Researcher: The site on this target, small ribosomal subunit protein uS8 from Actinomycetes, mixes exposed leucines and glycine-rich loops with charged side chains. How can a binder cover the greasy parts while accommodating the charges and bare backbone beside them?

The target sequence is MTMTDPIADMLTRLRNANSAYHDSVAMPASKIKAHVAEILQQEGYISSYKVEEPVEGEVGKKLTIELKFGPNRERSIAGIKRISKPGLRVYAKSTNLPKVLGGLGVAIISTSSGLLTDKQAAKKGVGGEVLAYVW

The starting design, an 86-residue minibinder, is PTIEDFEKIINKLAELVEKYRKKGEVSEEELEELLKVLEEAVRMYYELKARGMWDELMKHFRKLVQLAKIVEREEEAYLRRKRASQ

A model of the two together, with the target as the first chain:
Amino acid sequence: MTMTDPIADMLTRLRNANSAYHDSVAMPASKIKAHVAEILQQEGYISSYKVEEPVEGEVGKKLTIELKFGPNRERSIAGIKRISKPGLRVYAKSTNLPKVLGGLGVAIISTSSGLLTDKQAAKKGVGGEVLAYVW
Amino acid sequence: PTIEDFEKIINKLAELVEKYRKKGEVSEEELEELLKVLEEAVRMYYELKARGMWDELMKHFRKLVQLAKIVEREEEAYLRRKRASQ
């Protein structure tokens, strides 16, 4: 897993931190990563995120995500899967958006209206690139 | 819906999954019932989630995910069997 797929890298960092019960995880920021984090927060998979200016010695902005765990150490994120990848893009039409675990999870869709969940994309009647599943 | 209703629907789904898988292949009618109960559980989950009941939902979330994966697997198996019979 290299910088050739920054979203896959983000999801791997999240998965690892989630498995280890770390309170937070940090990574180089980007607009697309911040948009993914926004969806995760809206859907309750993470507590919060922030994008901060570079710390000394670093060039780019930093994205820090605060992970969310329940009172009995339940992971708010049960799983994450990268779907569309460089070299093998996956798209869905507004009439055939993916359904994750019968609707329990969400698909993150890159649309002309921005990043949306499968449910939000359905309401707007738009389709797009299926970036990931989260449950 | 209440958290108690949510617990009840999850337990119902668990009972049906155990019952129908114990008999071998899940029939189309049994699968339809599983999907219907899962859909109702998901609806309750999102209604309670919208009311901010995260801590209570988290207590049952893992079990619901596990059941949902089983139902999804049974659906895939059914579709595979239907395709093979054509």

Modeller: Its second and third helices face that site. The structures and outcomes here are all computed, not measured. Each round is compared with the baseline, the best design so far, and changes are always to the binder.

Researcher: Round one is Y46H+K49L, both on helix 2. Y46 hydrogen-bonds to the backbone of target L104 and lies against L104 and K119. K49 meets target E43 through packing, a salt bridge and a backbone hydrogen bond.

Modeller: The pair is expected to reduce affinity sharply. H46 hydrogen-bonds to the target's K119 and G103 backbone, but L49 finds no lasting partner. Losing the polar links to E43 may be the cost, though the two changes can't be separated.

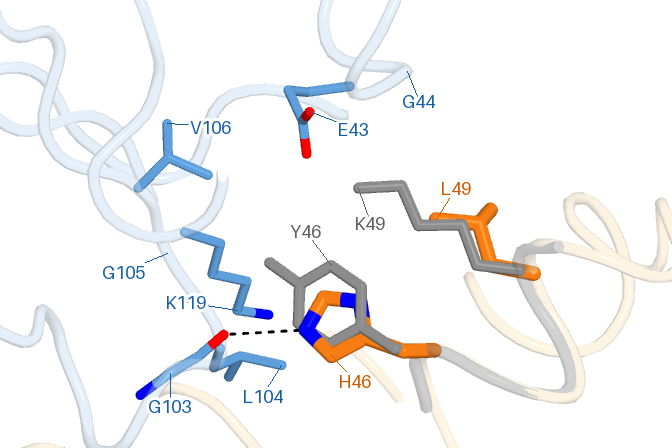
Y46H+K49L near target E43, G103, L104 and K119, with old side chains gray, new ones orange and target residues blue. Dashes in these pictures mark polar contacts in a single prediction; a bond that most other predictions lack is treated as absent in the text.

Researcher: What about A68M? This helix 3 alanine rests on target L101.

Modeller: That is expected to hurt badly. The binder no longer has a reliable predicted placement, which suggests methionine needs more room than there is.

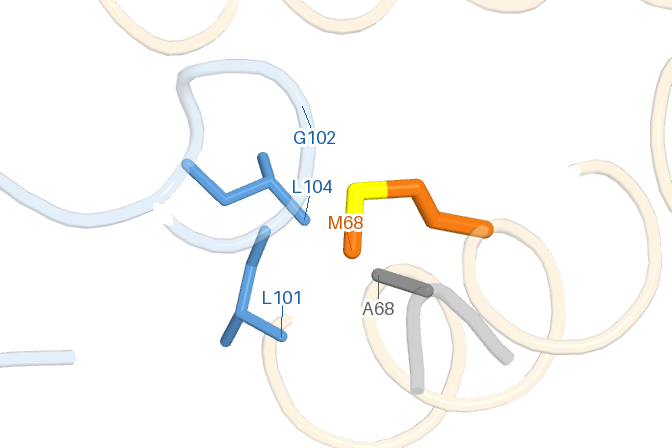
A68M beside target L101, G102 and L104.

Researcher: R62E reverses a helix 3 charge that sits near the target's positive R75.

Modeller: Predicted affinity stays about level, so the change isn't kept. E62 only grazes target A78. Any repulsion from R75 apparently costs little.

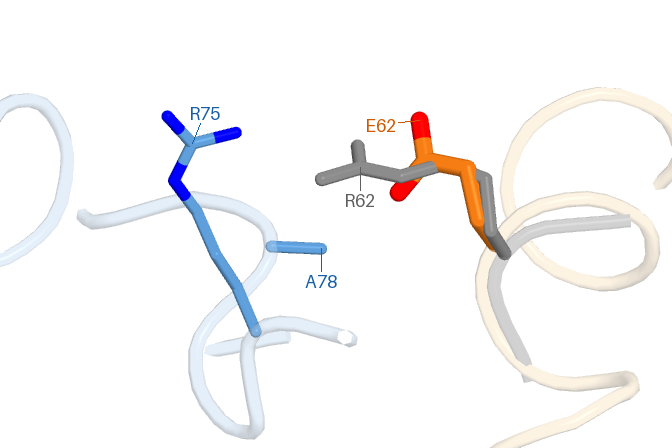
R62E with target R75 and A78.

Researcher: And K49R, at the lysine paired with target E43?

Modeller: It is expected to reduce affinity. Arginine makes the same kinds of contact with E43, while binder Y46 gains a hydrogen bond to the target's G103 backbone and stops packing on L104. The bulkier group may disturb its neighbour.

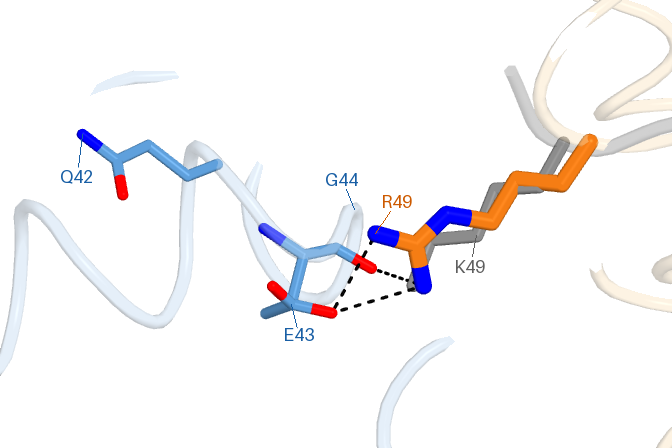
K49R next to target Q42, E43 and G44.

Researcher: A68L puts leucine where alanine touches target L101.

Modeller: A large loss of affinity is expected, with no dependable docking arrangement. Methionine and leucine are both hydrophobic, so size is the likelier problem: the helix probably lies very close to this loop.

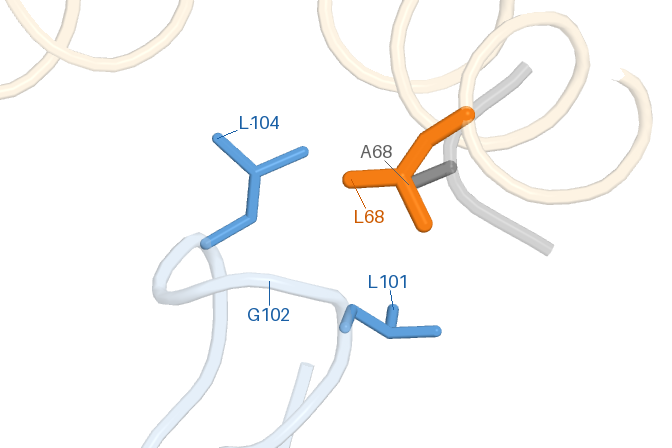
A68L facing target L101, G102 and L104.

Researcher: Y46Q+K49Y replaces the tyrosine against target L104 and K119, and the lysine at target E43.

Modeller: Together they are expected to hurt severely, and the complex becomes uncertain. A ring is lost at one position and a charge at the other; either could matter.

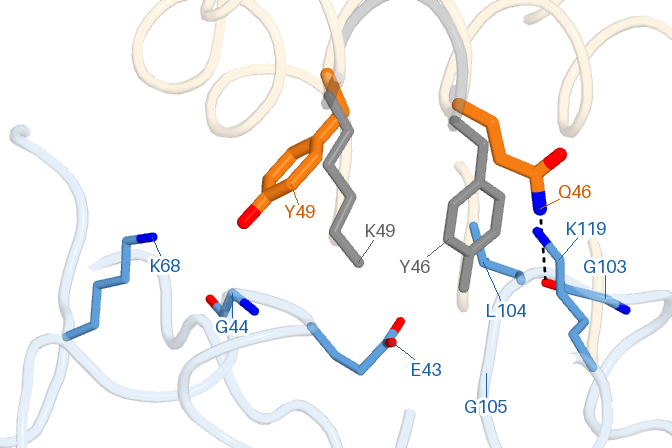
Y46Q+K49Y among target E43, G103, L104 and K119.

Researcher: How does W54S fare? That helix 3 tryptophan leans on target G44 and K68.

Modeller: It is expected to reduce affinity greatly, and no convincing binding mode emerges. Tiny, polar serine presumably can't cover the surface that a ring does.

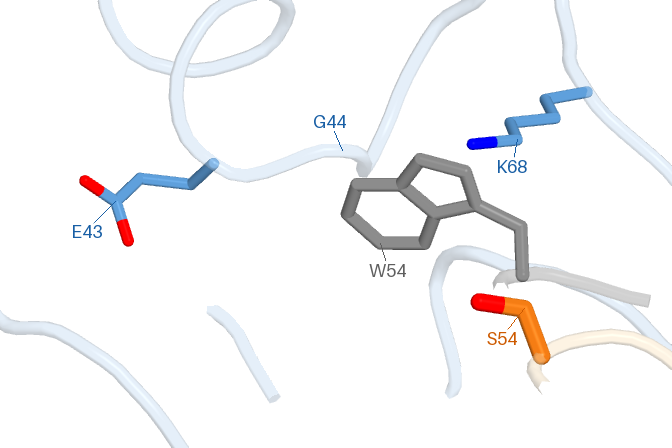
W54S near target E43, G44 and K68.

Researcher: W54D+V65F alters the same tryptophan, plus a helix 3 valine touching target A78 and L104.

Modeller: This is expected to hurt a great deal, leaving the binder's position unresolved. Given the serine result, losing the ring could be enough, so V65F can't be judged separately.

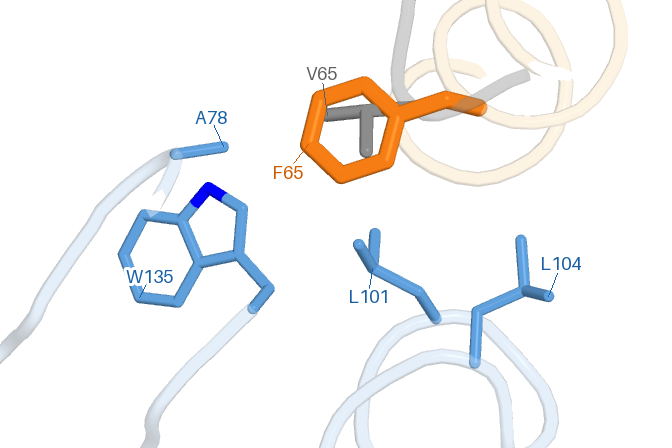
V65F with target A78, L101, L104 and W135.

Researcher: K8R is on helix 1, where the lysine has no consistent contact with the target.

Modeller: No real difference in affinity is expected, and the baseline stands. R8 stays clear of the target too. Binder K49 nevertheless loses its salt bridge to target E43, hinting that this link comes and goes easily.

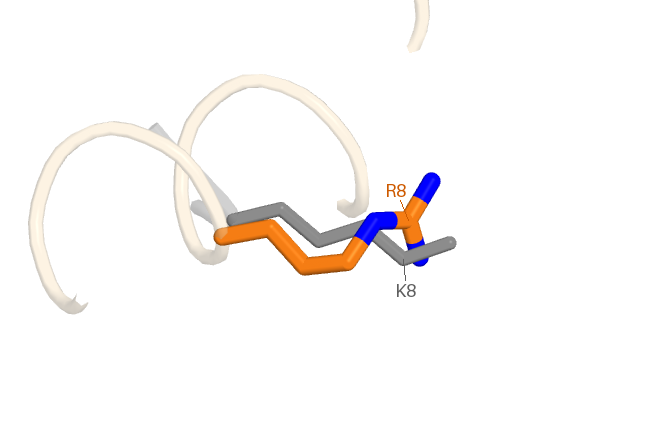
K8R, with no target residue close enough to be drawn.

Researcher: Y46K swaps the tyrosine by target L104 and K119 for lysine.

Modeller: Expect a steep drop in affinity. K46 hydrogen-bonds to the target's G103 backbone but brings positive charge near K119, and binder K49 loses its salt bridge. Repulsion and lost ring packing probably both contribute.

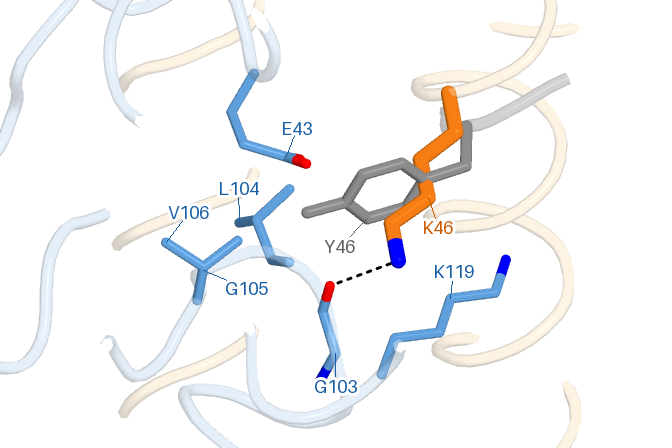
Y46K beside target G103, L104 and K119.

Researcher: And Y46R, replacing that same tyrosine and its contacts?

Modeller: It is expected to hurt, though less than lysine. R46 also bonds to the G103 backbone and crowds the charge of target K119, but it packs against that lysine, which may soften the penalty.

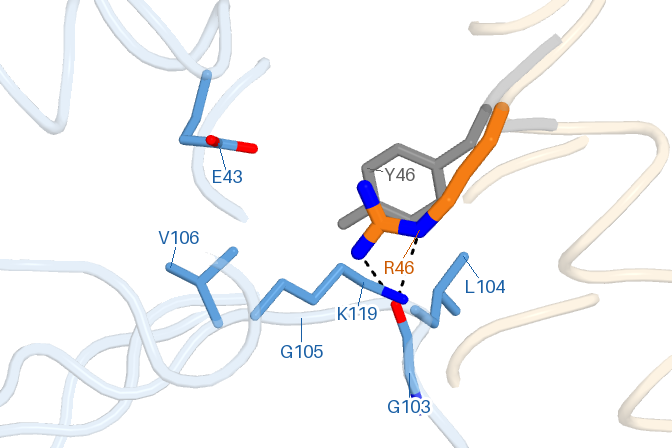
Y46R beside target G103, L104 and K119.

Researcher: V42I+K49Q enlarges a helix 2 valine lying on target G103 and L104, and neutralizes the partner of target E43.

Modeller: The combination is expected to reduce affinity heavily, and the modelled placement can't be trusted. Crowding at the loop and the missing charge are both plausible causes.

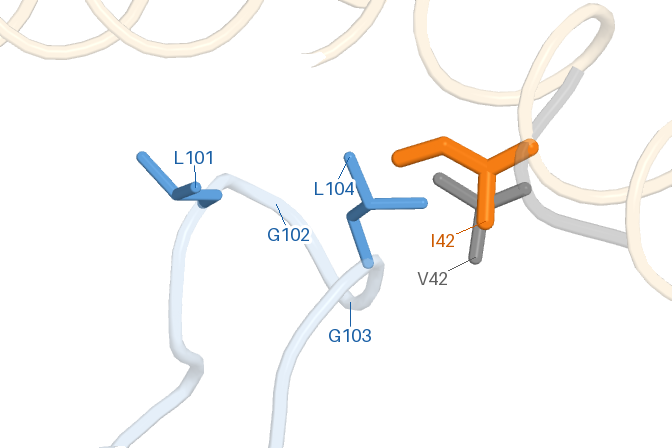
V42I against target L101, G102, G103 and L104.

Researcher: W54F puts phenylalanine in place of the tryptophan on target G44 and K68.

Modeller: This is expected to enhance affinity, and it becomes the baseline. F54 leaves G44 and lies along target K68, F69 and G70. The smaller ring seems to fit this loop better while still covering it. The gain comes even though binder K49 loses its salt bridge and binder V65 its contact with target L104.

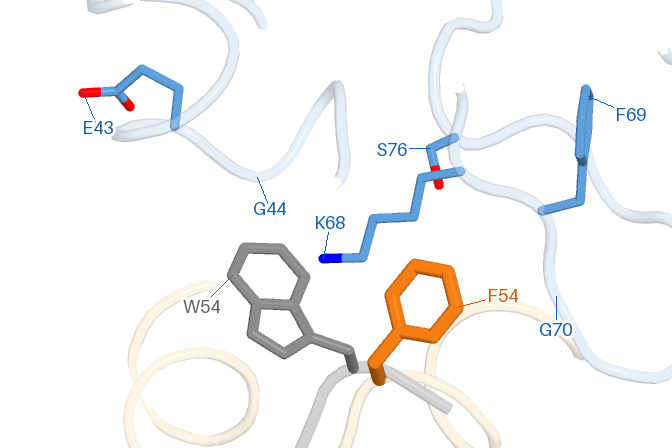
W54F with target G44, K68, F69 and G70.

Researcher: From there, F54Y+A68L changes the ring on target K68, F69 and G70, and the alanine on target L101.

Modeller: The pair is expected to hurt badly, with no well-defined complex. A68L did that alone earlier, so this says little about tyrosine.

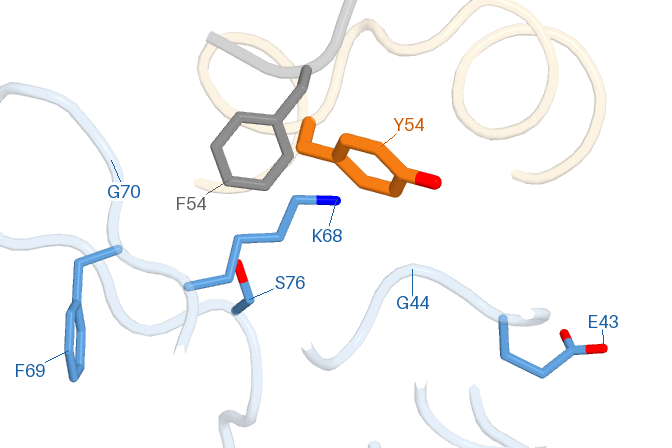
F54Y near target K68, F69 and G70.

Researcher: D55N removes the charge from a helix 3 aspartate touching target P71.

Modeller: Affinity is expected to hold steady, and D55 stays. Asparagine rests on P71 as well, suggesting the contact depends more on shape than charge.

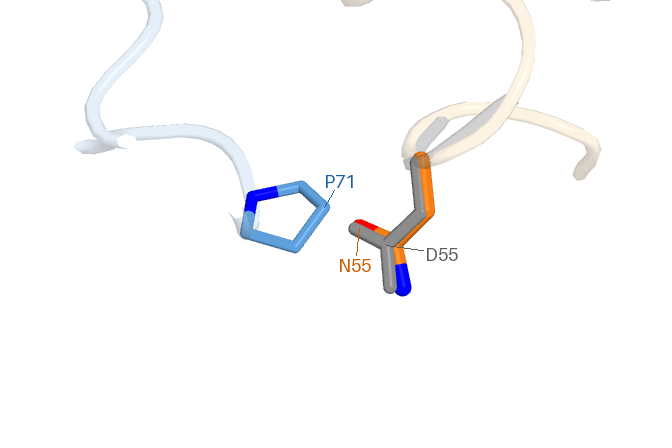
D55N next to target P71.

Researcher: F54D+A68R puts charges where the binder meets the target's K68 to G70 stretch and L101.

Modeller: A major reduction in affinity is expected, and the binder has no credible position. Ring loss at 54 and bulk at 68 each echo earlier setbacks, but their shares are unknown.

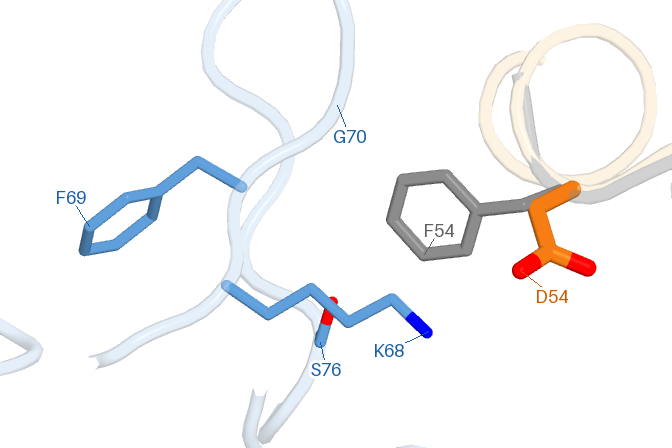
F54D laid onto the earlier design's pose, by target K68, F69, G70 and S76.

Researcher: What of E72Q? In this baseline, the helix 3 glutamate packs against target L101 and hydrogen-bonds to its backbone.

Modeller: It is expected neither to help nor to hurt, so it isn't adopted. Glutamine loses the packing but keeps the hydrogen bond, which evidently needs no charge.

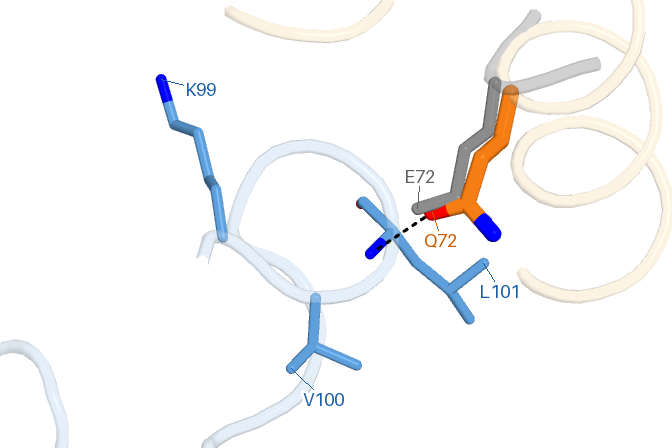
E72Q with target K99, V100 and L101.

Researcher: Now Y46H+R62A. Here Y46 lies on target L104 and bonds to its backbone, while R62 has no persistent partner.

Modeller: The pair is expected to help, and both changes join W54F in the baseline. H46 hydrogen-bonds to the target's G103 backbone, A62 makes no stable contact, and binder K49 regains its salt bridge with target E43. Compact, mostly neutral histidine may reach the backbone without repelling target K119, but neither change appears alone, so the credit is shared. The result also casts suspicion on K49L in round one, although the backgrounds differ.

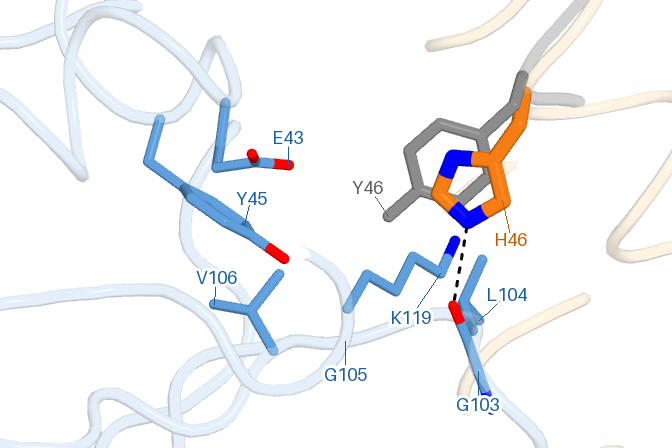
Y46H near target E43, G103, L104 and K119.

Researcher: K22S+F61K combines a helix 1 lysine away from the interface with a helix 3 phenylalanine nestled against target A78, L104 and W135.

Modeller: Little change in affinity is expected, and neither is carried forward. S22 remains out of contact, while K61 gives up the hydrophobic packing and hydrogen-bonds to the backbone of target S76. Binder V65 shifts from target A78 to L101 and W135, and binder F54 picks up target S76. That rearrangement may compensate for the missing ring.

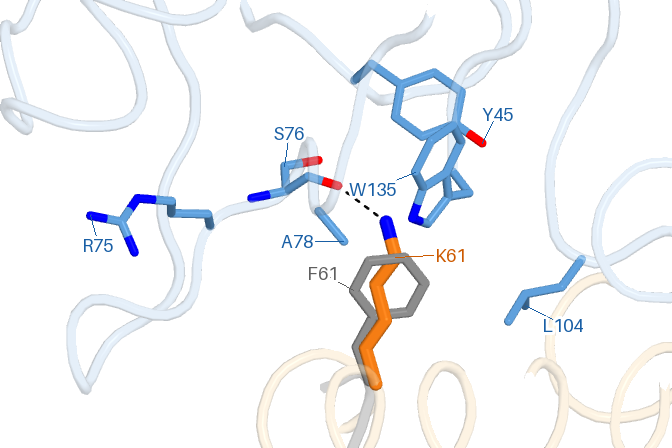
F61K among target S76, A78, L104 and W135.

Researcher: Which design comes out best overall?

Modeller: The one with Y46H+W54F+R62A. It is expected to enhance affinity greatly over the start, and its interface is predicted with confidence.

Its sequence is PTIEDFEKIINKLAELVEKYRKKGEVSEEELEELLKVLEEAVRMYHELKARGMFDELMKHFAKLVQLAKIVEREEEAYLRRKRASQ

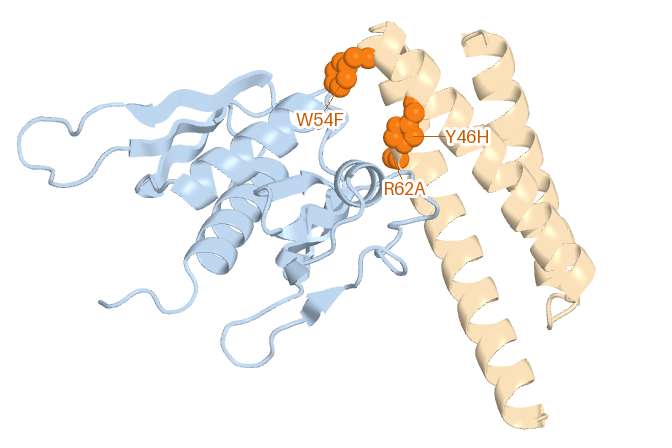
The whole final complex, with the target pale blue, the binder pale orange and side chains that differ from the start as orange spheres.

Researcher: So what does this target want from a binder?

Modeller: The predictions favor close, mostly hydrophobic coverage of its loops. Binder V42, Y45, F61 and L64 gather around target L104, V65 covers A78, and binder A68 and K69 meet L101. At binder position 54, phenylalanine is preferred over tryptophan along the target's K68 to G70 stretch, with binder D55 and M58 continuing the contact nearby.

On helix 2, they favor lysine at 49 facing target E43, and histidine at 46 bonding to the G103 backbone, at least alongside alanine at 62. Positions 55 and 72 tolerate neutral amides, and 61 can take lysine in the combination tried. They argue against bulk at binder position 68, a small polar residue at 54, arginine at 49, and lysine or arginine at 46, beside target K119.